# Designing a minibinder for Acidiferrobacter acylphosphatase

The target is acylphosphatase from Acidiferrobacter.

Target sequence: MGLREEAMGCVRLTVTGTVQGVGFRAYVRDEARRLFITGWVRNRANGSVEVLACGPETALEALTERIAKGPAGAQVMGLEREMADEGRVPESFLVRYDEI

Starting binder: REIDPDNLTEDDLRRFYRENARAFRAAGISYEEFLKMLGGSPREFNRKLARVLEHMPSSGRRRFFERIVALRQGYRERFRAELQ

Folding the sequences together gives this model.
């Protein structure tokens, strides 16, 4: 038995460490777009970066590895992944801002 | 042979399909549909990609993914006029 389900899905990644103010969101956007993953990335008030990423599991694993490495100047200290219940799969990958 | 997106040839496309034909055919993806997926939207690409990956052993999925991403990059750059 070597075959696993590769259903399209979405995950939410919460990234902690020195991850804001270091080009992290642009890095995630560019990596996600290169890997053809849709979703968004945003800063959170608590200093973390939140990512919604949608695609097949193999692609999500690849993006997760890139995010764990981060851009120059970043230091990823933690990365939490959880399934996201996204009723509508995003069509592109965007940098989001928090609502006012 | 590694795929070079900057020098992608039609032979590279045919070879990749042949090397993975069992998975593509099991997913119902002909060579023509494979070319369409390379030129399609990210959502269309990912949907078909997930179908192909499901018919591959898990140990080979990452390498397949990395190669098809490179193919798609080169395909869209080299065959841009055909994507209108």
């Amino acid at each position: 038995m070597g075959l696993r389900e590769e259903a399209m899905g979405c995950v939410r990644l919460t990234v902690t460490g020195t991850v804001q103010g270091v080009g992290f969101r642009a890095y995630v956007r560019d990596e996600a777009r290169r890997l053809f993953i849709t979703g968004w990335v945003r800063n959170r008030a608590n200093g973390s970066v939140e990512v919604l990423a949608c695609g097949p599991e193999t692609a999500l694993e690849a993006l997760t590895e890139r995010i764990a490495k981060g851009p120059a100047g970043a230091q990823v200290m933690g990365l939490e992944r959880e399934m996201a219940d996204e009723g509508r799969v995003p069509e592109s990958f965007l940098v989001r801002y928090d609502e006012i | 042979r590694e795929i070079d997106p900057d020098n992608l040839t039609e032979d590279d496309l045919r070879r990749f399909y042949r090397e993975n034909a069992r998975a593509f055919r099991a997913a119902g993806i002909s060579y023509e549909e494979f070319l369409k997926m390379l030129g399609g939207s990210p959502r269309e690409f990912n949907r078909k990609l997930a179908r192909v990956l499901e018919h591959m052993p898990s140990s080979g999925r990452r390498r397949f993914f990395e190669r098809i991403v490179a193919l798609r990059q080169g395909y869209r750059e080299r065959f841009r006029a055909e994507l209108q």

Every structure and outcome here is a computed prediction, untested by experiment.

## 1. E54Q

If E54Q goes into the binder, is the complex more or less stable?

Prediction: About equally stable. In the binder's third helix, E54 rests against target E6, close to the like-charged target E5. Glutamine keeps the contact and removes the charge, so any repulsion here seems to cost little. The starting design remains the running best.

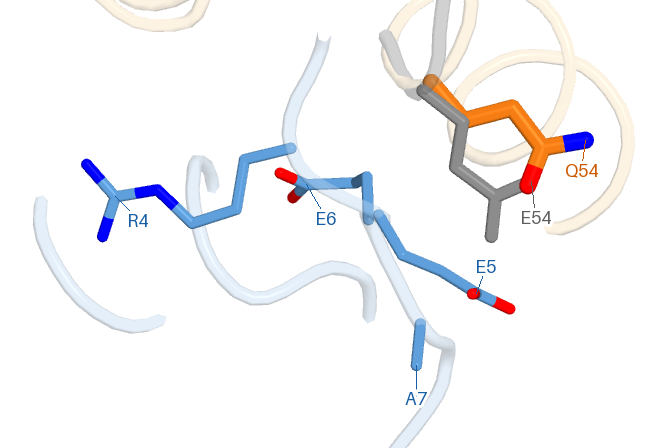
E54Q beside target R4, E5, E6 and A7, with the old side chain gray, the new one orange and target residues blue. In every panel, a dashed line is a polar contact in that particular model; the text counts only contacts that most of the models share.

## 2. R61L

Does R61L hurt how the binder sticks to the target?

Prediction: Yes, badly. From the binder's fourth helix, R61 forms a salt bridge with target E6 and a hydrogen bond to the backbone of target R4. Leucine's side chain can make neither, which may explain why the mutant cannot be placed reliably on the target.

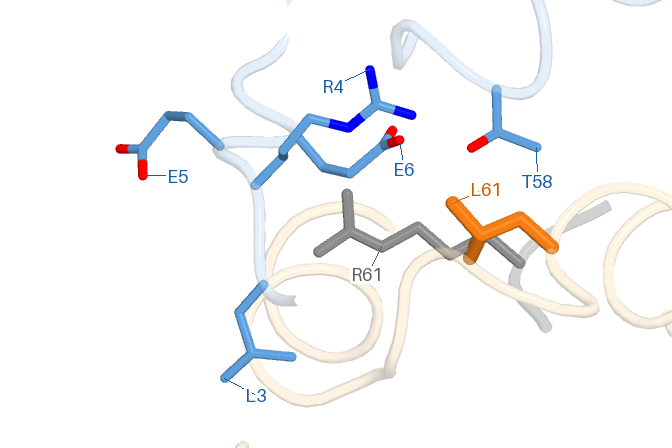
R61L overlaid on the earlier pose, with target L3, R4, E5, E6 and T58.

## 3. N46D and R62N

Does binding rise after N46D and R62N together?

Prediction: No, it falls steeply. Binder N46, in helix 3, touches target M8 and P56 and hydrogen-bonds to the backbone of target F36. Binder R62, in helix 4, pairs with target E65. The mutant has no dependable pose. Aspartate lacks asparagine's hydrogen-bond donor, and asparagine lacks arginine's charge, so either substitution could be responsible.

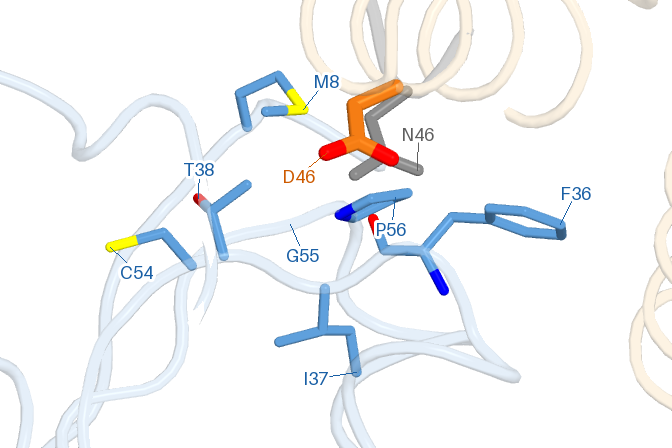
N46D overlaid on the earlier pose, with target M8, F36, T38 and P56 among the neighbours.

## 4. R47N and A70L

Is the mutant with R47N and A70L better than, worse than or the same as the running best?

Prediction: Better. Binder position 47, in helix 3, only grazes target M8 with either residue, and position 70, in helix 4, makes no lasting contact. Elsewhere, binder A50 now meets target P56, while binder E54 reaches target R4 and hydrogen-bonds to the backbone of target E5. The benefit may be indirect, and neither substitution can be credited alone. Both are carried forward.

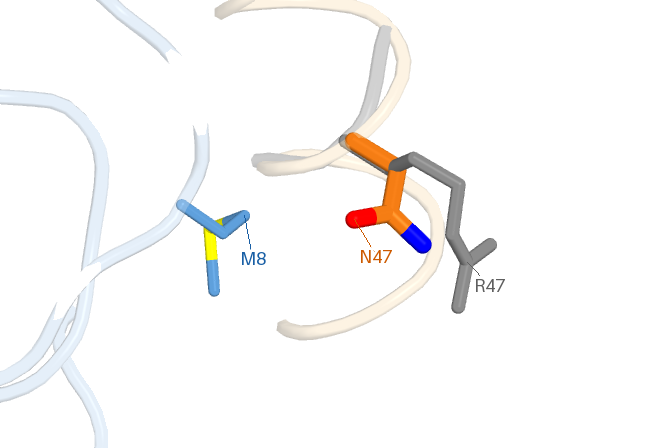
R47N beside target M8.

## 5. A50K and H55W

Are A50K and H55W together a gain or a loss for binding?

Prediction: Seemingly a heavy loss. Binder A50 nestles against target E6 and P56, while H55, further along helix 3, has no steady partner. The mutant's placement becomes uncertain. Lysine may be too long for alanine's space, despite the glutamate nearby, but the tryptophan could also be to blame.

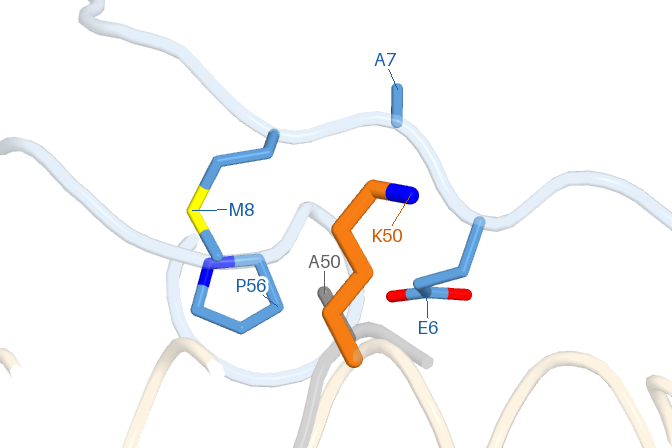
A50K with target E6, A7, M8 and P56.

## 6. Q73T

What verdict would you give Q73T?

Prediction: Favourable; binding goes up. Glutamine and the shorter threonine both merely brush target F36 from the binder's fourth helix, so the contacts do not explain the gain. Q73T joins the running best.

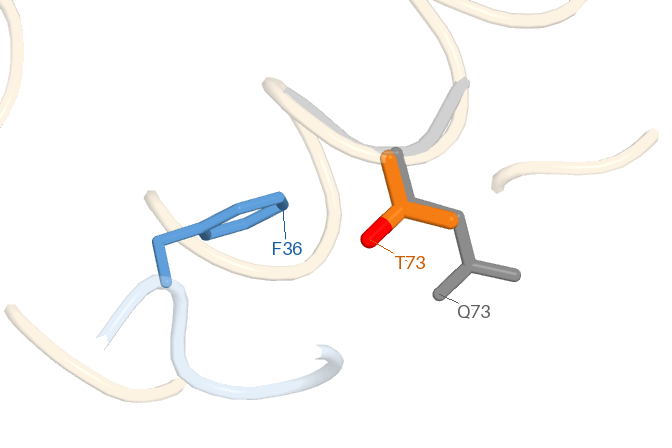
Q73T beside target F36.

## 7. R61N

With R61N in the binder, is the complex more or less stable?

Prediction: Much less stable. Binder R61 by now forms salt bridges with target E5 and E6. With asparagine, as with leucine, no trustworthy pose emerges. Polarity alone seems insufficient: this acidic loop probably calls for reach and positive charge.

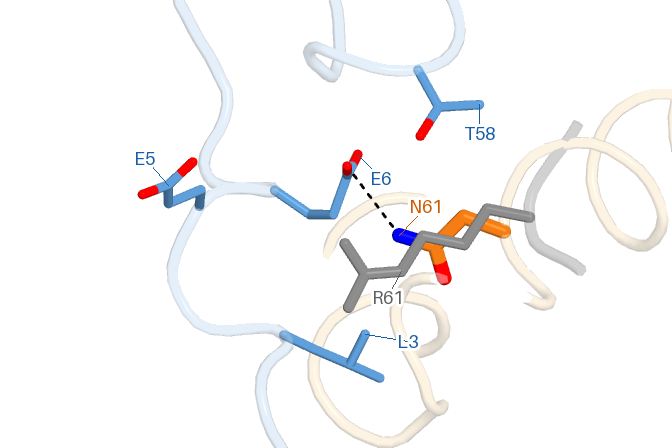
R61N with target L3, E5, E6 and T58.

## 8. L49V

Would L49V hurt binding?

Prediction: Yes, it hurts. Binder L49, in helix 3, lies against target P56, a contact the shorter valine cannot sustain. Binder P42 and N46 gain contacts around target F36, but binder E54 lets go of target R4 and E5. Leucine's length probably helps seat this helix.

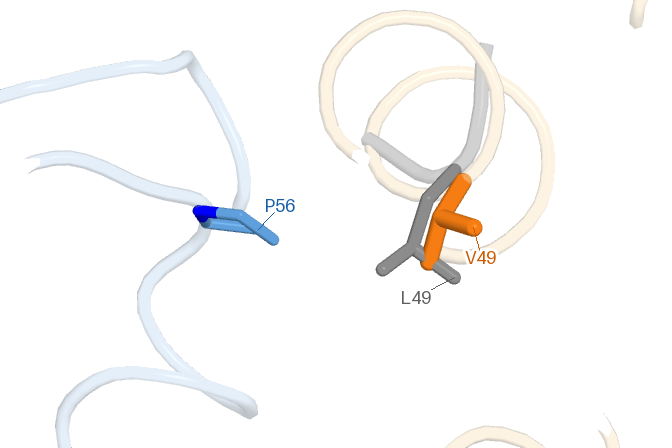
L49V beside target P56.

## 9. V69L

Does binding rise with V69L?

Prediction: No, it falls sharply. Binder V69, in helix 4, touches target F36, and leucine reaches target L35 as well. Although helix 3 picks up contacts with target A7 and V89, binder E54 loses its hold on target R4 and E5, and binder R61 its salt bridge to E5. The extra bulk may shift the binder away from that loop.

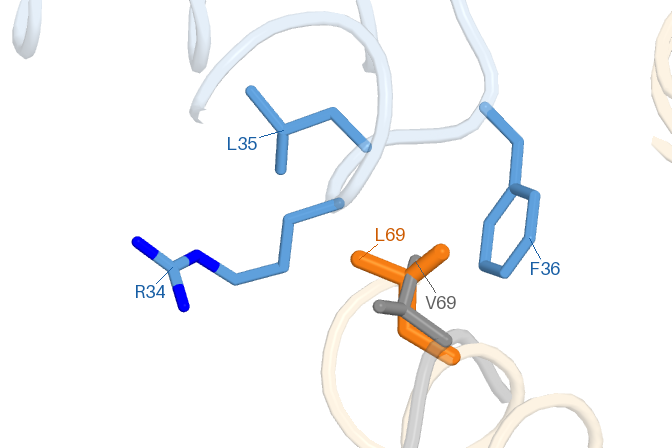
V69L with target R34, L35 and F36.

## 10. R61K

Is the R61K mutant better, worse or the same for binding?

Prediction: About the same. Lysine gives up the salt bridge to target E5 but keeps the one to target E6. Set beside leucine and asparagine, it suggests that a long, positive side chain reaching E6 is what matters. The running best keeps arginine.

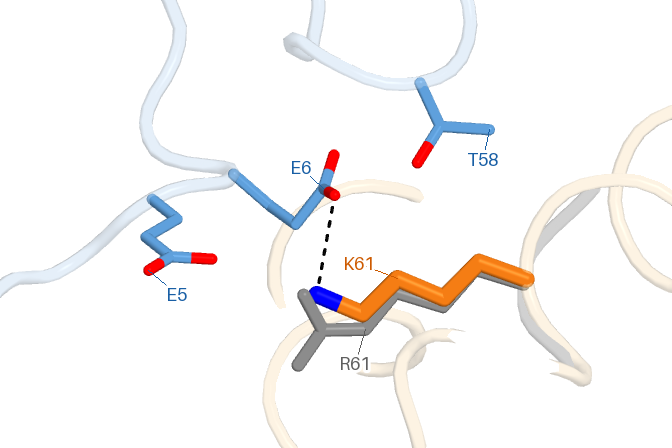
R61K with target E5, E6 and T58.

## 11. R62N

Is R62N on its own a gain or a loss?

Prediction: Seemingly a large loss. Binder R62 lies across target A62 and forms a salt bridge with target E65. The short, neutral asparagine does neither and only skims target T58, while binder E54 slips from target R4 and E5. This substitution could account for the setback in mutant 3, leaving the effect of N46D unknown.

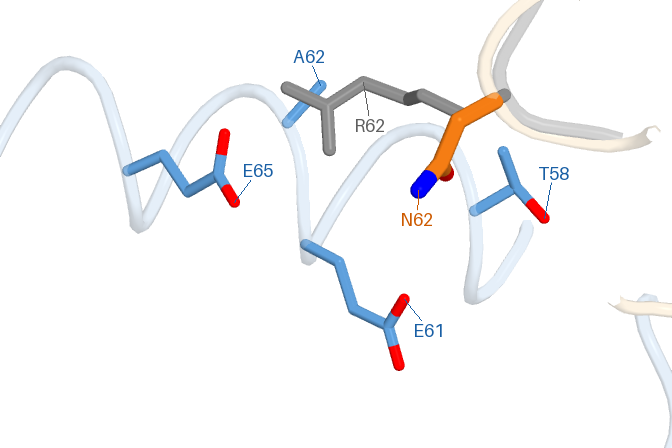
R62N with target T58, E61, A62 and E65.

## 12. L53R

What is your verdict on L53R?

Prediction: Strongly unfavourable; binding goes down. Binder L53, in helix 3, leans on target E6. Arginine might seem a natural partner for that glutamate, yet the mutant finds no convincing pose. The site probably needs leucine's nonpolar shape, and binder R61 already supplies a countercharge.

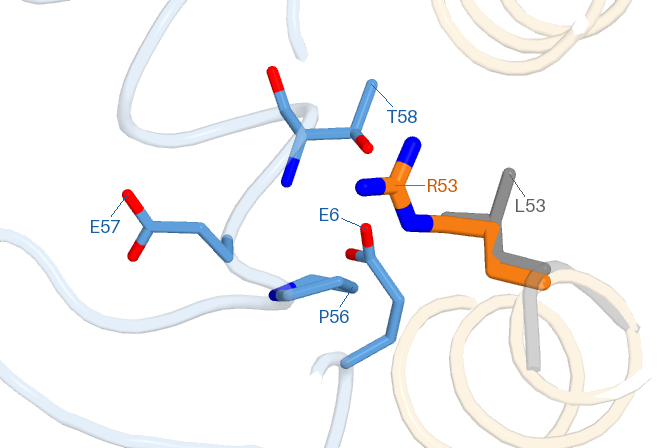
L53R overlaid on the earlier pose, with target E6, P56, E57 and T58.

## 13. T73Y

Does T73Y make the complex more or less stable?

Prediction: Less stable. Tyrosine could in principle stack with target F36, but it makes only glancing contact, as threonine does. Binder E54 meanwhile loses touch with target E5, including the backbone hydrogen bond. The local contacts do not explain that distant change.

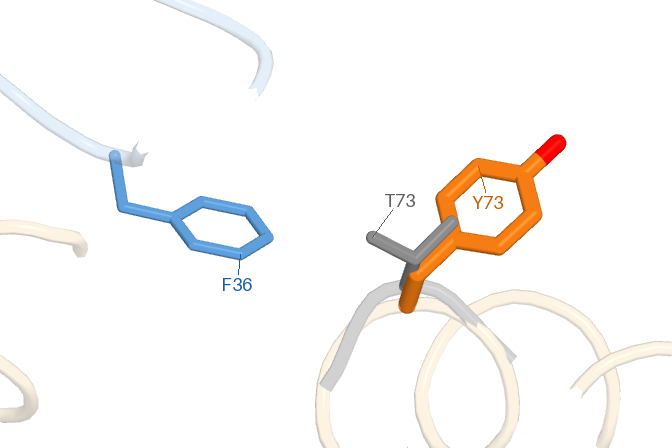
T73Y beside target F36.

## 14. R72K

Does R72K hurt the binder's grip on the target?

Prediction: No, it should actually help. Both side chains lie against target F36 from helix 4. With lysine, binder P42 also meets F36, binder R43 hydrogen-bonds to the backbone of target V89, and binder L53 reaches target P56, though binder A50 leaves target E6. The slimmer tip may let helix 3 settle more closely. R72K is carried forward.

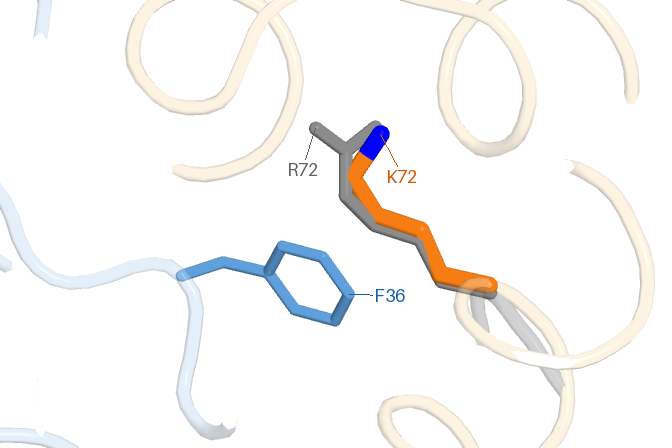
R72K beside target F36.

## 15. L53V and R76Q

Does binding rise after L53V and R76Q together?

Prediction: No, it drops a long way. Valine at binder position 53 keeps target E6 but loses target P56, and neighbouring E54 loses its backbone hydrogen bonds to target E5 and E6. Position 76, in helix 4, hardly reaches target F36 with either residue. The shortened side chain at 53 is the likelier cause, though the two substitutions are not separated.

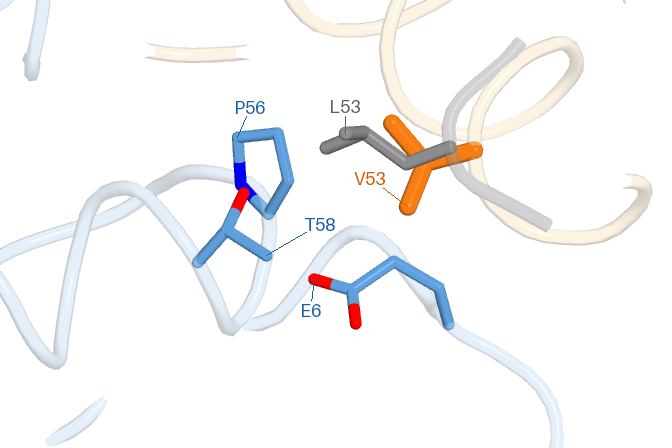
L53V with target E6, P56 and T58.

## 16. F65W

Is the F65W mutant better than, worse than or the same as the running best?

Prediction: About the same. Binder F65, in helix 4, covers a largely nonpolar patch formed by target L35, T58, A59 and A62. Tryptophan covers the same residues, so the patch appears to accept a larger ring without rewarding it. Phenylalanine stays.

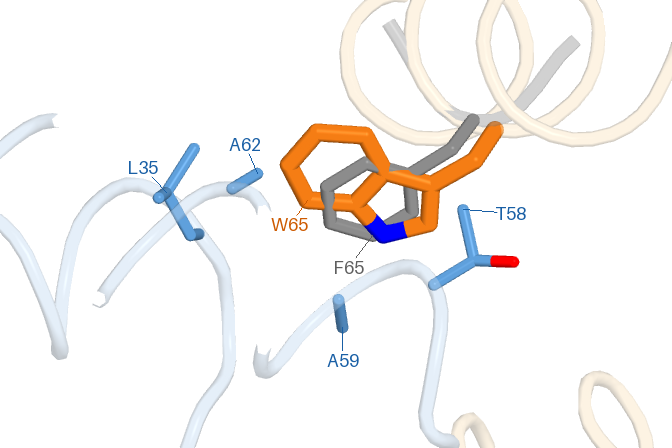
F65W with target L35, T58, A59 and A62.

## What this target wants from a binder

The best design overall is mutant 14, carrying R47N, A70L, R72K and Q73T. It is predicted to bind far better than the start, with a confidently modelled interface.

Final binder: REIDPDNLTEDDLRRFYRENARAFRAAGISYEEFLKMLGGSPREFNNKLARVLEHMPSSGRRRFFERIVLLKTGYRERFRAELQ

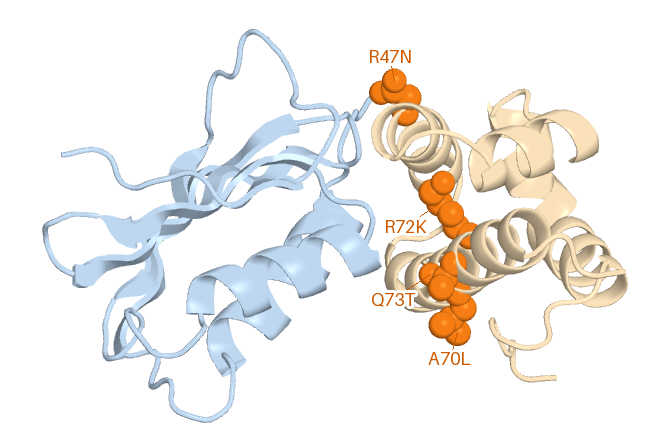
The final complex, with the target pale blue, the binder pale orange and side chains that differ from the start as orange spheres.

The predictions favour long, positive side chains facing the target's glutamates: arginine or lysine at binder position 61 for target E6, and arginine at 62 for target E65. Binder R43, never varied, pairs similarly with target E91.

For packing, they favour binder leucines at 49 and 53 against target P56, an aromatic ring at 65 over the patch around target L35, and valine at 69 and lysine at 72 against target F36. Binder N46 and E54 add hydrogen bonds to the target's backbone, and several weaker mutants lose E54's bond to target E5. The gains come from modest substitutions, mostly at the margins, with threonine preferred at binder position 73.

The predictions argue against removing the charge at binder position 61 or 62, shortening 49, putting arginine at 53, or adding bulk at 69 or 73. Lysine at 50 and valine at 53 are also suspect, though each is seen only alongside another substitution.